Mutating a minibinder against UPF0250 protein CMK36_01715

The target is UPF0250 protein CMK36_01715 from Cellvibrionales.

Target sequence: MLNEPPKITFPCDYPIKIIGANHPDFKLQVTTVLQQHVSDFDQGLASTRISARGTWIALTVTIIATGKSQLDAIFRDLKACVHVRLVI

Starting binder sequence: SPLTKEDKEELIEILKIHFKEQRKKAKEILKRLKEKGASEEAIYYAKYLIKKLDEFYEILKKAIKEGTEVDRFVISETLDALTQSLEFELKK

Predicted starting complex, target first:
Amino acid sequence: MLNEPPKITFPCDYPIKIIGANHPDFKLQVTTVLQQHVSDFDQGLASTRISARGTWIALTVTIIATGKSQLDAIFRDLKACVHVRLVI
Amino acid sequence: SPLTKEDKEELIEILKIHFKEQRKKAKEILKRLKEKGASEEAIYYAKYLIKKLDEFYEILKKAIKEGTEVDRFVISETLDALTQSLEFELKK
Repeated sequence: MLNEPPKITFPCDYPIKIIGANHPDFKLQVTTVLQQHVSDFDQGLASTRISARGTWIALTVTIIATGKSQLDAIFRDLKACVHVRLVI
Repeated sequence: SPLTKEDKEELIEILKIHFKEQRKKAKEILKRLKEKGASEEAIYYAKYLIKKLDEFYEILKKAIKEGTEVDRFVISETLDALTQSLEFELKK
């Protein structure tokens, strides 16, 4: 009956959570990727949180997503960051 | 192996909190759709979103425990598309 799930309509606000090693380079690696793909990216709007034992850092941000190929490139480049463990 | 058991459990806890928050939002969407008398299709997709959130969490949790990778983008795209569509339905 319901054969076609809806597809994302662009542009849209798109929330991303990036989790990685609690390393001093983590935030710079992530924000550099986002700046390369997101026009007028404001890293001051990104929030970070450190896990209970300090092992992990999570960066949460909402971007203006403009297309599927943009999101594909963002996720690919984030996965390539040495300190990034998971993107959700 | 680079991750200890404690490292994995700490990472899973971050995921647990995240998906609990997402599930709460999805249940609120479902509640509001029912209150406004939304279509059977919209209500079906809200229930489907809740089911896929639970499935995605279990997939990621298992992958962390086993040290395997998951192509999360396919699942995340489905979740985000459903959420966007359902939030649009609420604003009509």

Every structure and binding effect described here is predicted by computer, and none has been measured.

1. E10N is predicted to weaken binding greatly, so the starting sequence remains the parent. In the binder's first helix, E10 hydrogen bonds to target S51 and T55 and to the backbone of R53, G54 and T55, and forms a salt bridge with R53. Asparagine keeps only a contact with target W56. It is shorter and uncharged, and probably cannot reach the donors this loop offers.

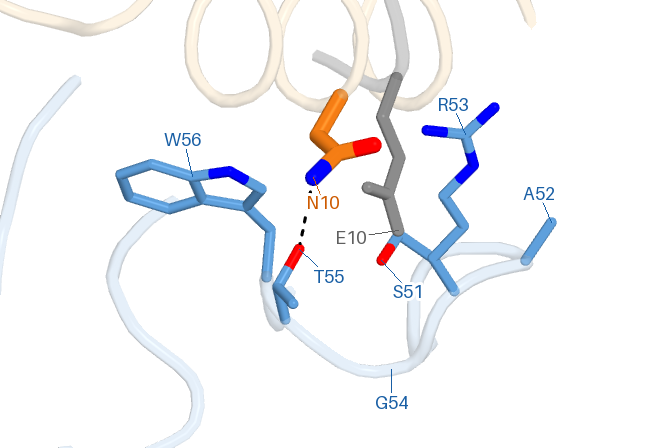
E10N, with the old side chain in gray, the new one in orange and target residues S51 through W56 in blue. Dashes in these pictures mark polar contacts in a single prediction; the text follows the consensus of the predictions, so the two can differ.

2. With Y45W, predicted binding is improved, and this design becomes the parent. The tyrosine in helix 2 lies against L2, P5 and P6 of the target's N-terminal tail and hydrogen bonds to the backbone of E4. Tryptophan gives up that bond and rests on target E4 and P5, while binder E77 gains a contact with target I8. A broader ring may suit this proline-rich stretch, though the contacts alone do not explain the gain.

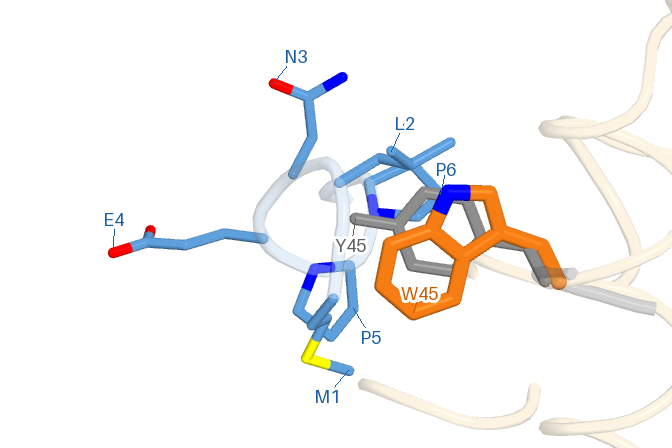
Y45W beside target residues M1 through P6.

3. E10Q is predicted to be deleterious and is dropped. Glutamine preserves the hydrogen bonds to target S51, T55 and the R53 backbone, but loses those to the G54 and T55 backbone, along with the salt bridge and much of the packing. Since it matches glutamate in length, reach alone seems insufficient. The loop likely prefers a carboxylate, whose oxygens can both accept hydrogen bonds.

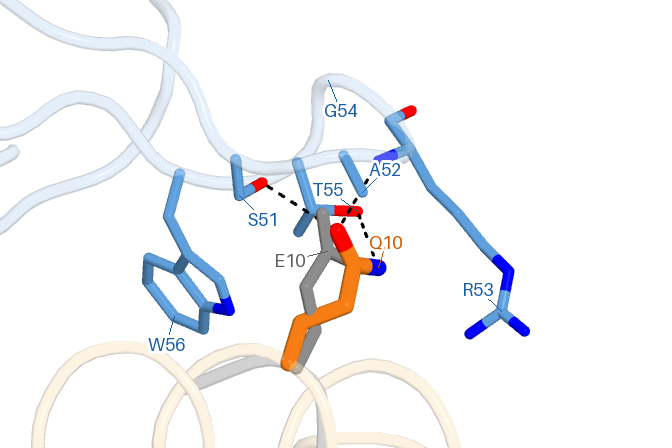
E10Q with target S51, A52, R53, G54, T55 and W56.

4. D7E leaves predicted binding unchanged, and the parent keeps its aspartate. The longer side chain in helix 1 loses the salt bridge to target R53, while the backbone hydrogen bond to target W56 survives. That salt bridge apparently contributes little, as is common for charge pairs that compete with water.

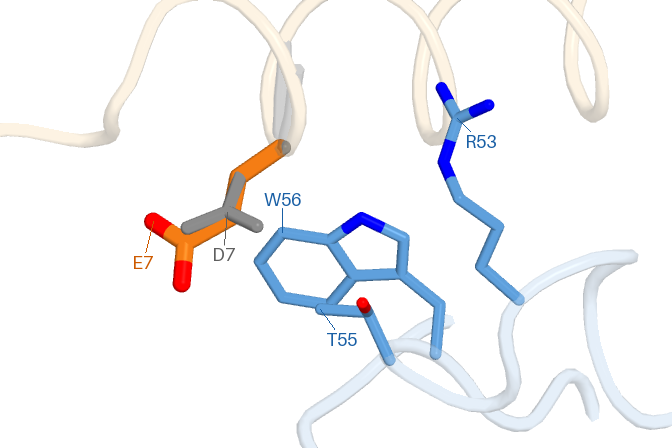
D7E near target R53, T55 and W56.

5. For D7P, the predicted effect is strongly negative, and the mutation is discarded. Locally it resembles D7E: the salt bridge to target R53 goes and the backbone bond to W56 stays. Binder L3 also loses touch with target R85, and binder R72 with target I88. Because glutamate sheds the same salt bridge harmlessly, the likelier cause is proline itself, whose rigid ring and missing amide hydrogen can distort a helix.

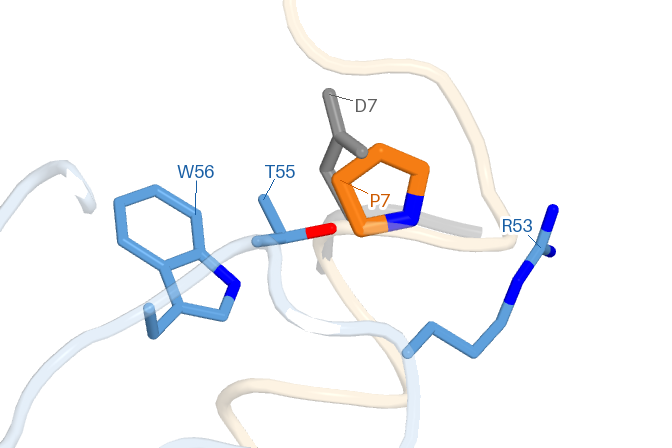
D7P alongside target R53, T55 and W56.

6. E77L is predicted to be neutral and is not kept. In helix 3, the parent's glutamate touches target I8, and leucine touches both I8 and K68. Elsewhere, binder R72 shifts its packing from target I88 to L86, and binder E41 leaves target L2. A more hydrophobic side chain here seems to rearrange contacts without a net benefit.

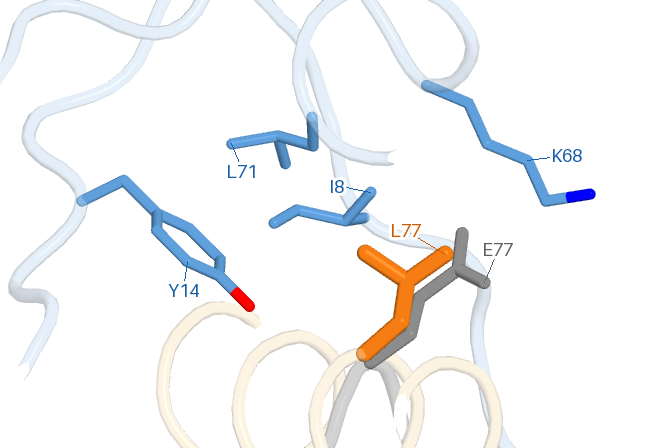
E77L among target I8, Y14, K68 and L71.

7. Predicted binding is much weaker with L15E, so the leucine stays. This helix 1 residue normally sits against L86 on a target strand. Glutamate instead meets target I19 and forms a salt bridge with K17, while neighboring binder I14 loses its hold on target I19 and W56. The new charge pair probably cannot repay the cost of putting a carboxylate into a hydrophobic patch and disturbing the packing around it.

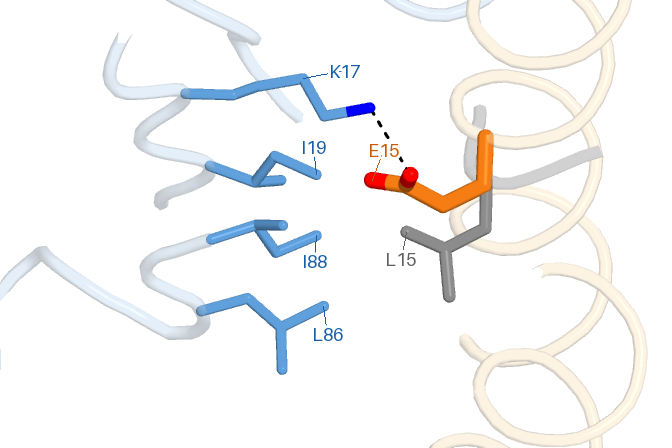
L15E with target K17, I19, L86 and I88.

8. D80F is predicted to strengthen binding and joins Y45W in the parent. The aspartate in helix 3 contacts only target Y14, through packing and a hydrogen bond. Phenylalanine cannot make that bond, but it spreads across target I8, C12, Y14 and P15. Covering this largely nonpolar surface with an aromatic ring plausibly outweighs the losses, which include the contacts of binder R72 with target V87 and I88.

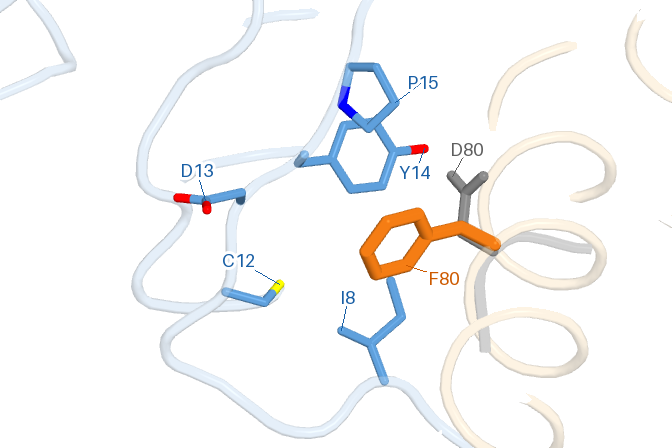
D80F beside target I8, C12, D13, Y14 and P15.

9. A81E reduces predicted binding and is set aside. Both alanine and glutamate lie against target K7 and I8, and the new acid forms no salt bridge with the lysine. Nearby, binder Q84 loses its packing against target T9, and farther off, binder L11 trades target I19 for L86. The tail may run too close to helix 3 here to accommodate a larger, charged residue comfortably.

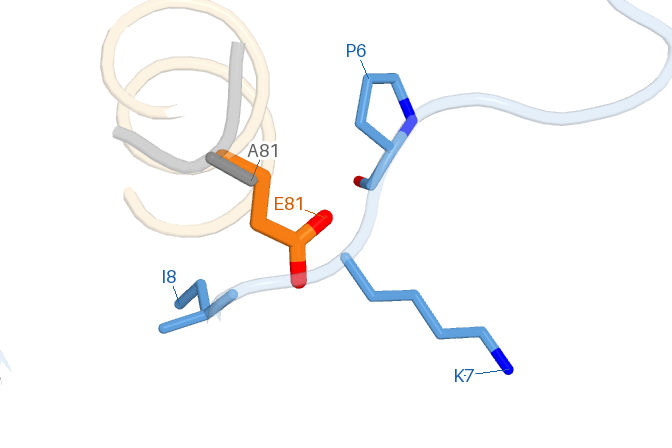
A81E next to target P6, K7 and I8.

10. D7E, now on the parent carrying F80, has a neutral predicted effect and is not adopted. Glutamate retains the backbone bond to target W56 and adds a contact with T55. Binder positions 7 and 10 both lose their salt bridges to target R53. This suggests that E10 matters more for its hydrogen bonds and fit than for pairing with that arginine.

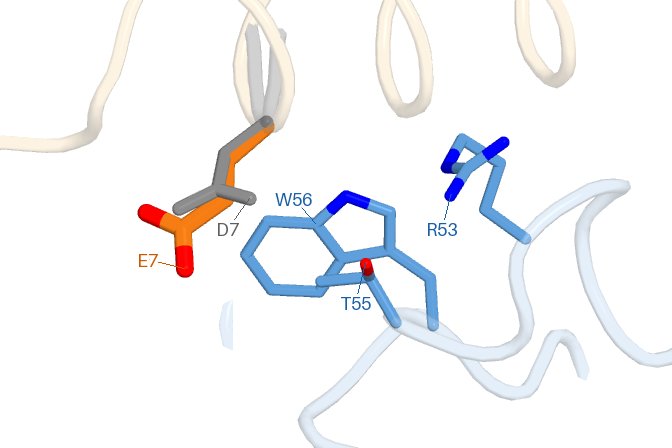
D7E shown with target R53, T55 and W56.

11. R72T is predicted to be beneficial and is carried forward with Y45W and D80F. In the parent, this helix 3 arginine only leans on target L86. Threonine hydrogen bonds to the backbone of target V87 and packs against I88. Binder F73 also gains contacts with target K68 and L71, and binder S76 gains a backbone hydrogen bond to target Y14. A compact residue bearing both a hydroxyl and a methyl group may let the helix settle more closely against the target.

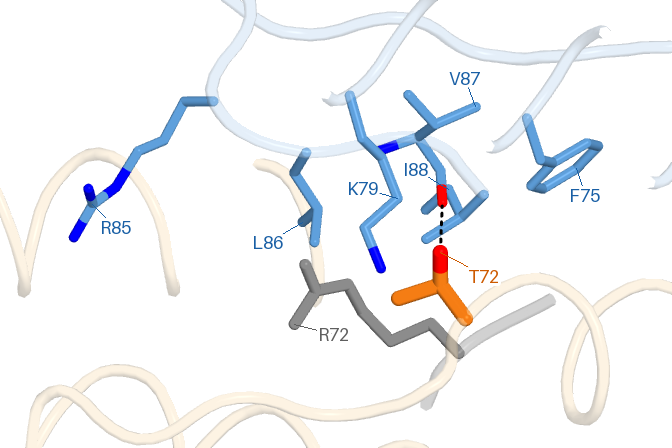
R72T with target F75, K79 and R85 through I88.

12. Predicted binding is unchanged by F19D, and the parent stands. The phenylalanine in helix 1 only grazes target I88, and aspartate finds no lasting partner. Other contacts shift in both directions: binder E21 gains a salt bridge with target R49, for example, while binder S76 loses its hydrogen bonds to target Y14. The contrast with L15E suggests that an acid is easier to tolerate at the edge of the hydrophobic patch than within it.

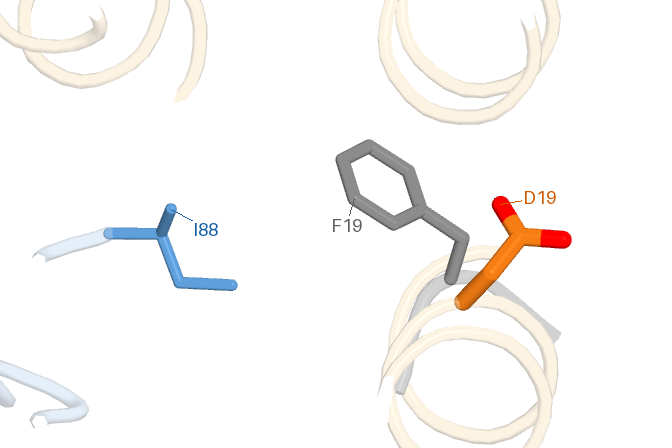
D19 replacing F19 near target I88.

13. On the parent carrying T72, D7E again makes no appreciable difference to predicted binding and is left out. Here the aspartate has no salt bridge to lose. Glutamate keeps the backbone bond to target W56 and picks up T55, while binder E41 loses its hydrogen bond to target N3. Either acid seems adequate at a position whose consistent contact comes from the main chain.

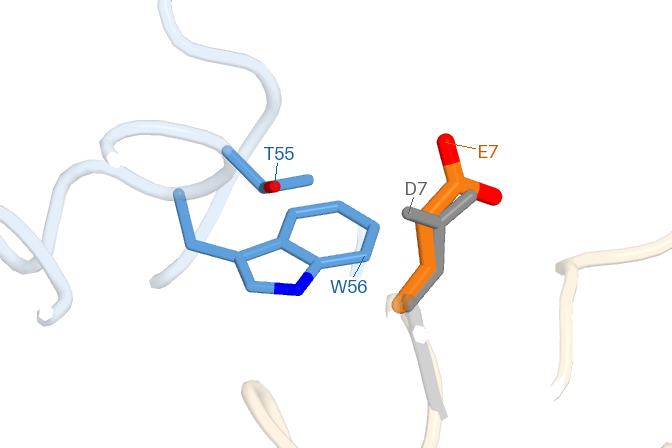
D7E beside target T55 and W56.

14. The predicted effect of E77V is neutral, so glutamate remains. In this parent, E77 touches target I8 and K68, forms a salt bridge with K68 and makes a backbone hydrogen bond to Y14. Valine retains only the I8 contact. Gains elsewhere, including a salt bridge from binder E69 to target R85, may compensate. Taken with E77L, the result suggests that position 77 does not need a charge.

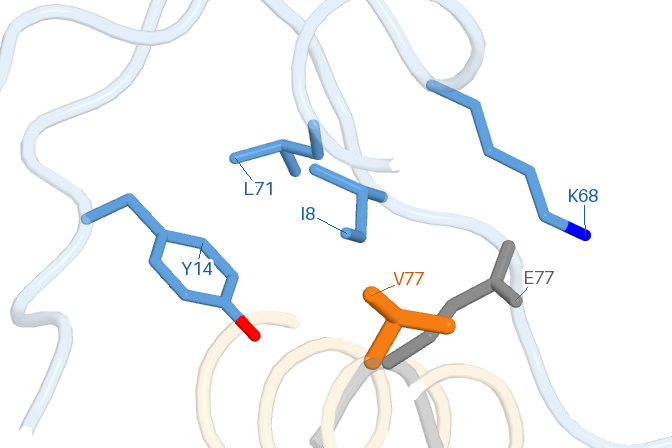
E77V with target I8, Y14, K68 and L71.

15. E41D neither strengthens nor weakens predicted binding and is not retained. Shortening this helix 2 side chain removes its hydrogen bond to target N3 and leaves only glancing contact with M1 and L2. Chain ends are often mobile, which could explain why a bond to the tip of the target's tail is worth so little.

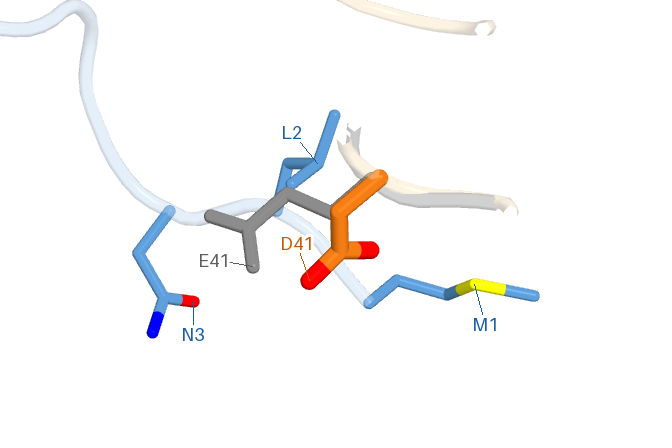
E41D near target M1, L2 and N3.

16. With S85R, predicted binding stays about the same, and the parent keeps its serine. Both residues rest against target P6 from helix 3, and binder A81 gains a contact with that proline too. Arginine's charged tip finds no partner on the target, so its extra length probably goes unused.

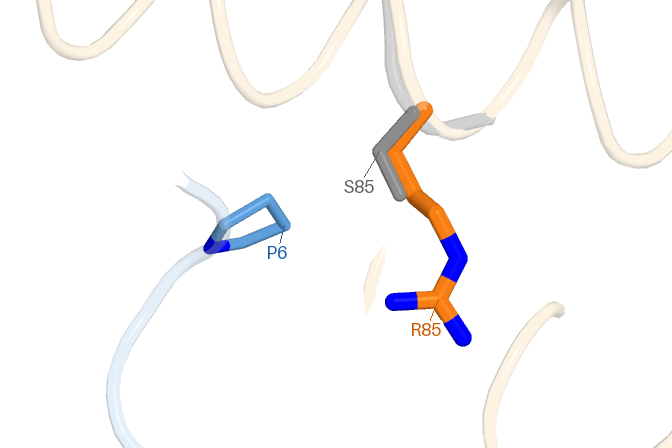
Binder mutation S85R next to target P6.

17. V70Y is predicted to be neutral and is passed over. The valine sits in a binder loop and merely brushes target K79, and tyrosine does no more. Unlike the ring introduced at position 80, this one appears to have no surface within easy reach to cover.

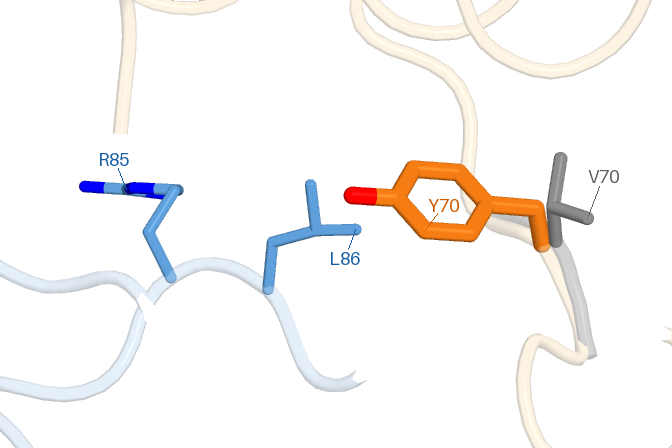
V70Y shown with target R85 and L86.

18. F88I leaves predicted binding essentially unchanged, and the parent is retained. Near the end of helix 3, the phenylalanine touches target T9, whereas isoleucine makes no persistent contact. This bit of peripheral packing appears to be dispensable.

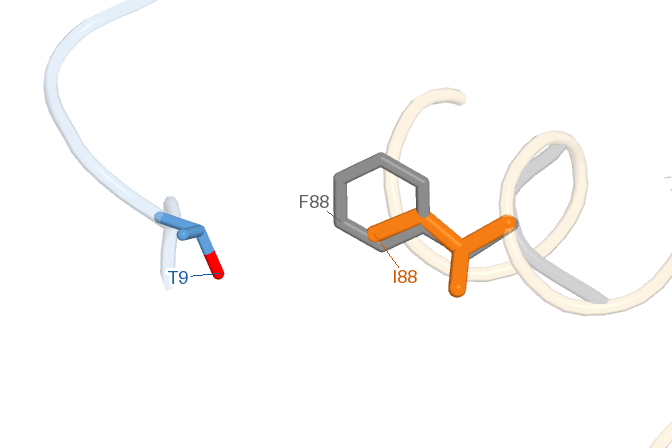
Binder mutation F88I beside target T9.

The best of the series is design 11, which carries Y45W+R72T+D80F. Its predicted binding is much stronger than that of the starting sequence, and its interface is modelled with confidence.

Final binder sequence: SPLTKEDKEELIEILKIHFKEQRKKAKEILKRLKEKGASEEAIYWAKYLIKKLDEFYEILKKAIKEGTEVDTFVISETLFALTQSLEFELKK

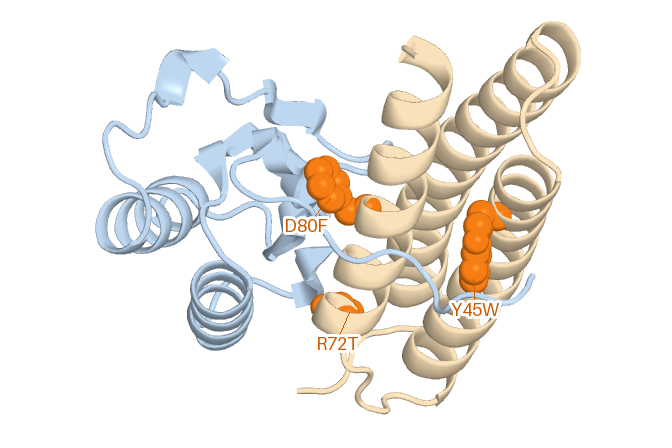
The whole final complex, with the target in pale blue, the binder in pale orange and the side chains changed by Y45W+R72T+D80F as orange spheres.

The predictions favor a binder whose first helix combines a precise polar anchor with a hydrophobic face. The anchor is glutamate at position 10, hydrogen bonded into the target loop from S51 to T55, and neither asparagine nor glutamine can stand in for it. Beside it, binder L11, I14 and L15 cover target I19, W56 and L86, although only L15 is tested by mutation here.

On helix 3, the predictions favor threonine over arginine at position 72, where it bonds to the backbone of target V87. They prefer phenylalanine to aspartate at position 80, over target I8 and the stretch from C12 to P15, and a small alanine to glutamate at position 81. Binder F73, which is not varied, adds packing on the target helix from K68 to F75. On helix 2, tryptophan is preferred to tyrosine at position 45, against the target's N-terminal tail.

The changes to avoid, by these predictions, are an amide at binder position 10, an acid at 15 or 81, and proline at 7. Exchanging one acid for the other at 7 makes little predicted difference, as do the mutations tried at 19, 41, 70, 77, 85 and 88. Salt bridges often come and go without a matching change in predicted binding, and this target appears to reward well-placed hydrogen bonds and covered nonpolar surface more.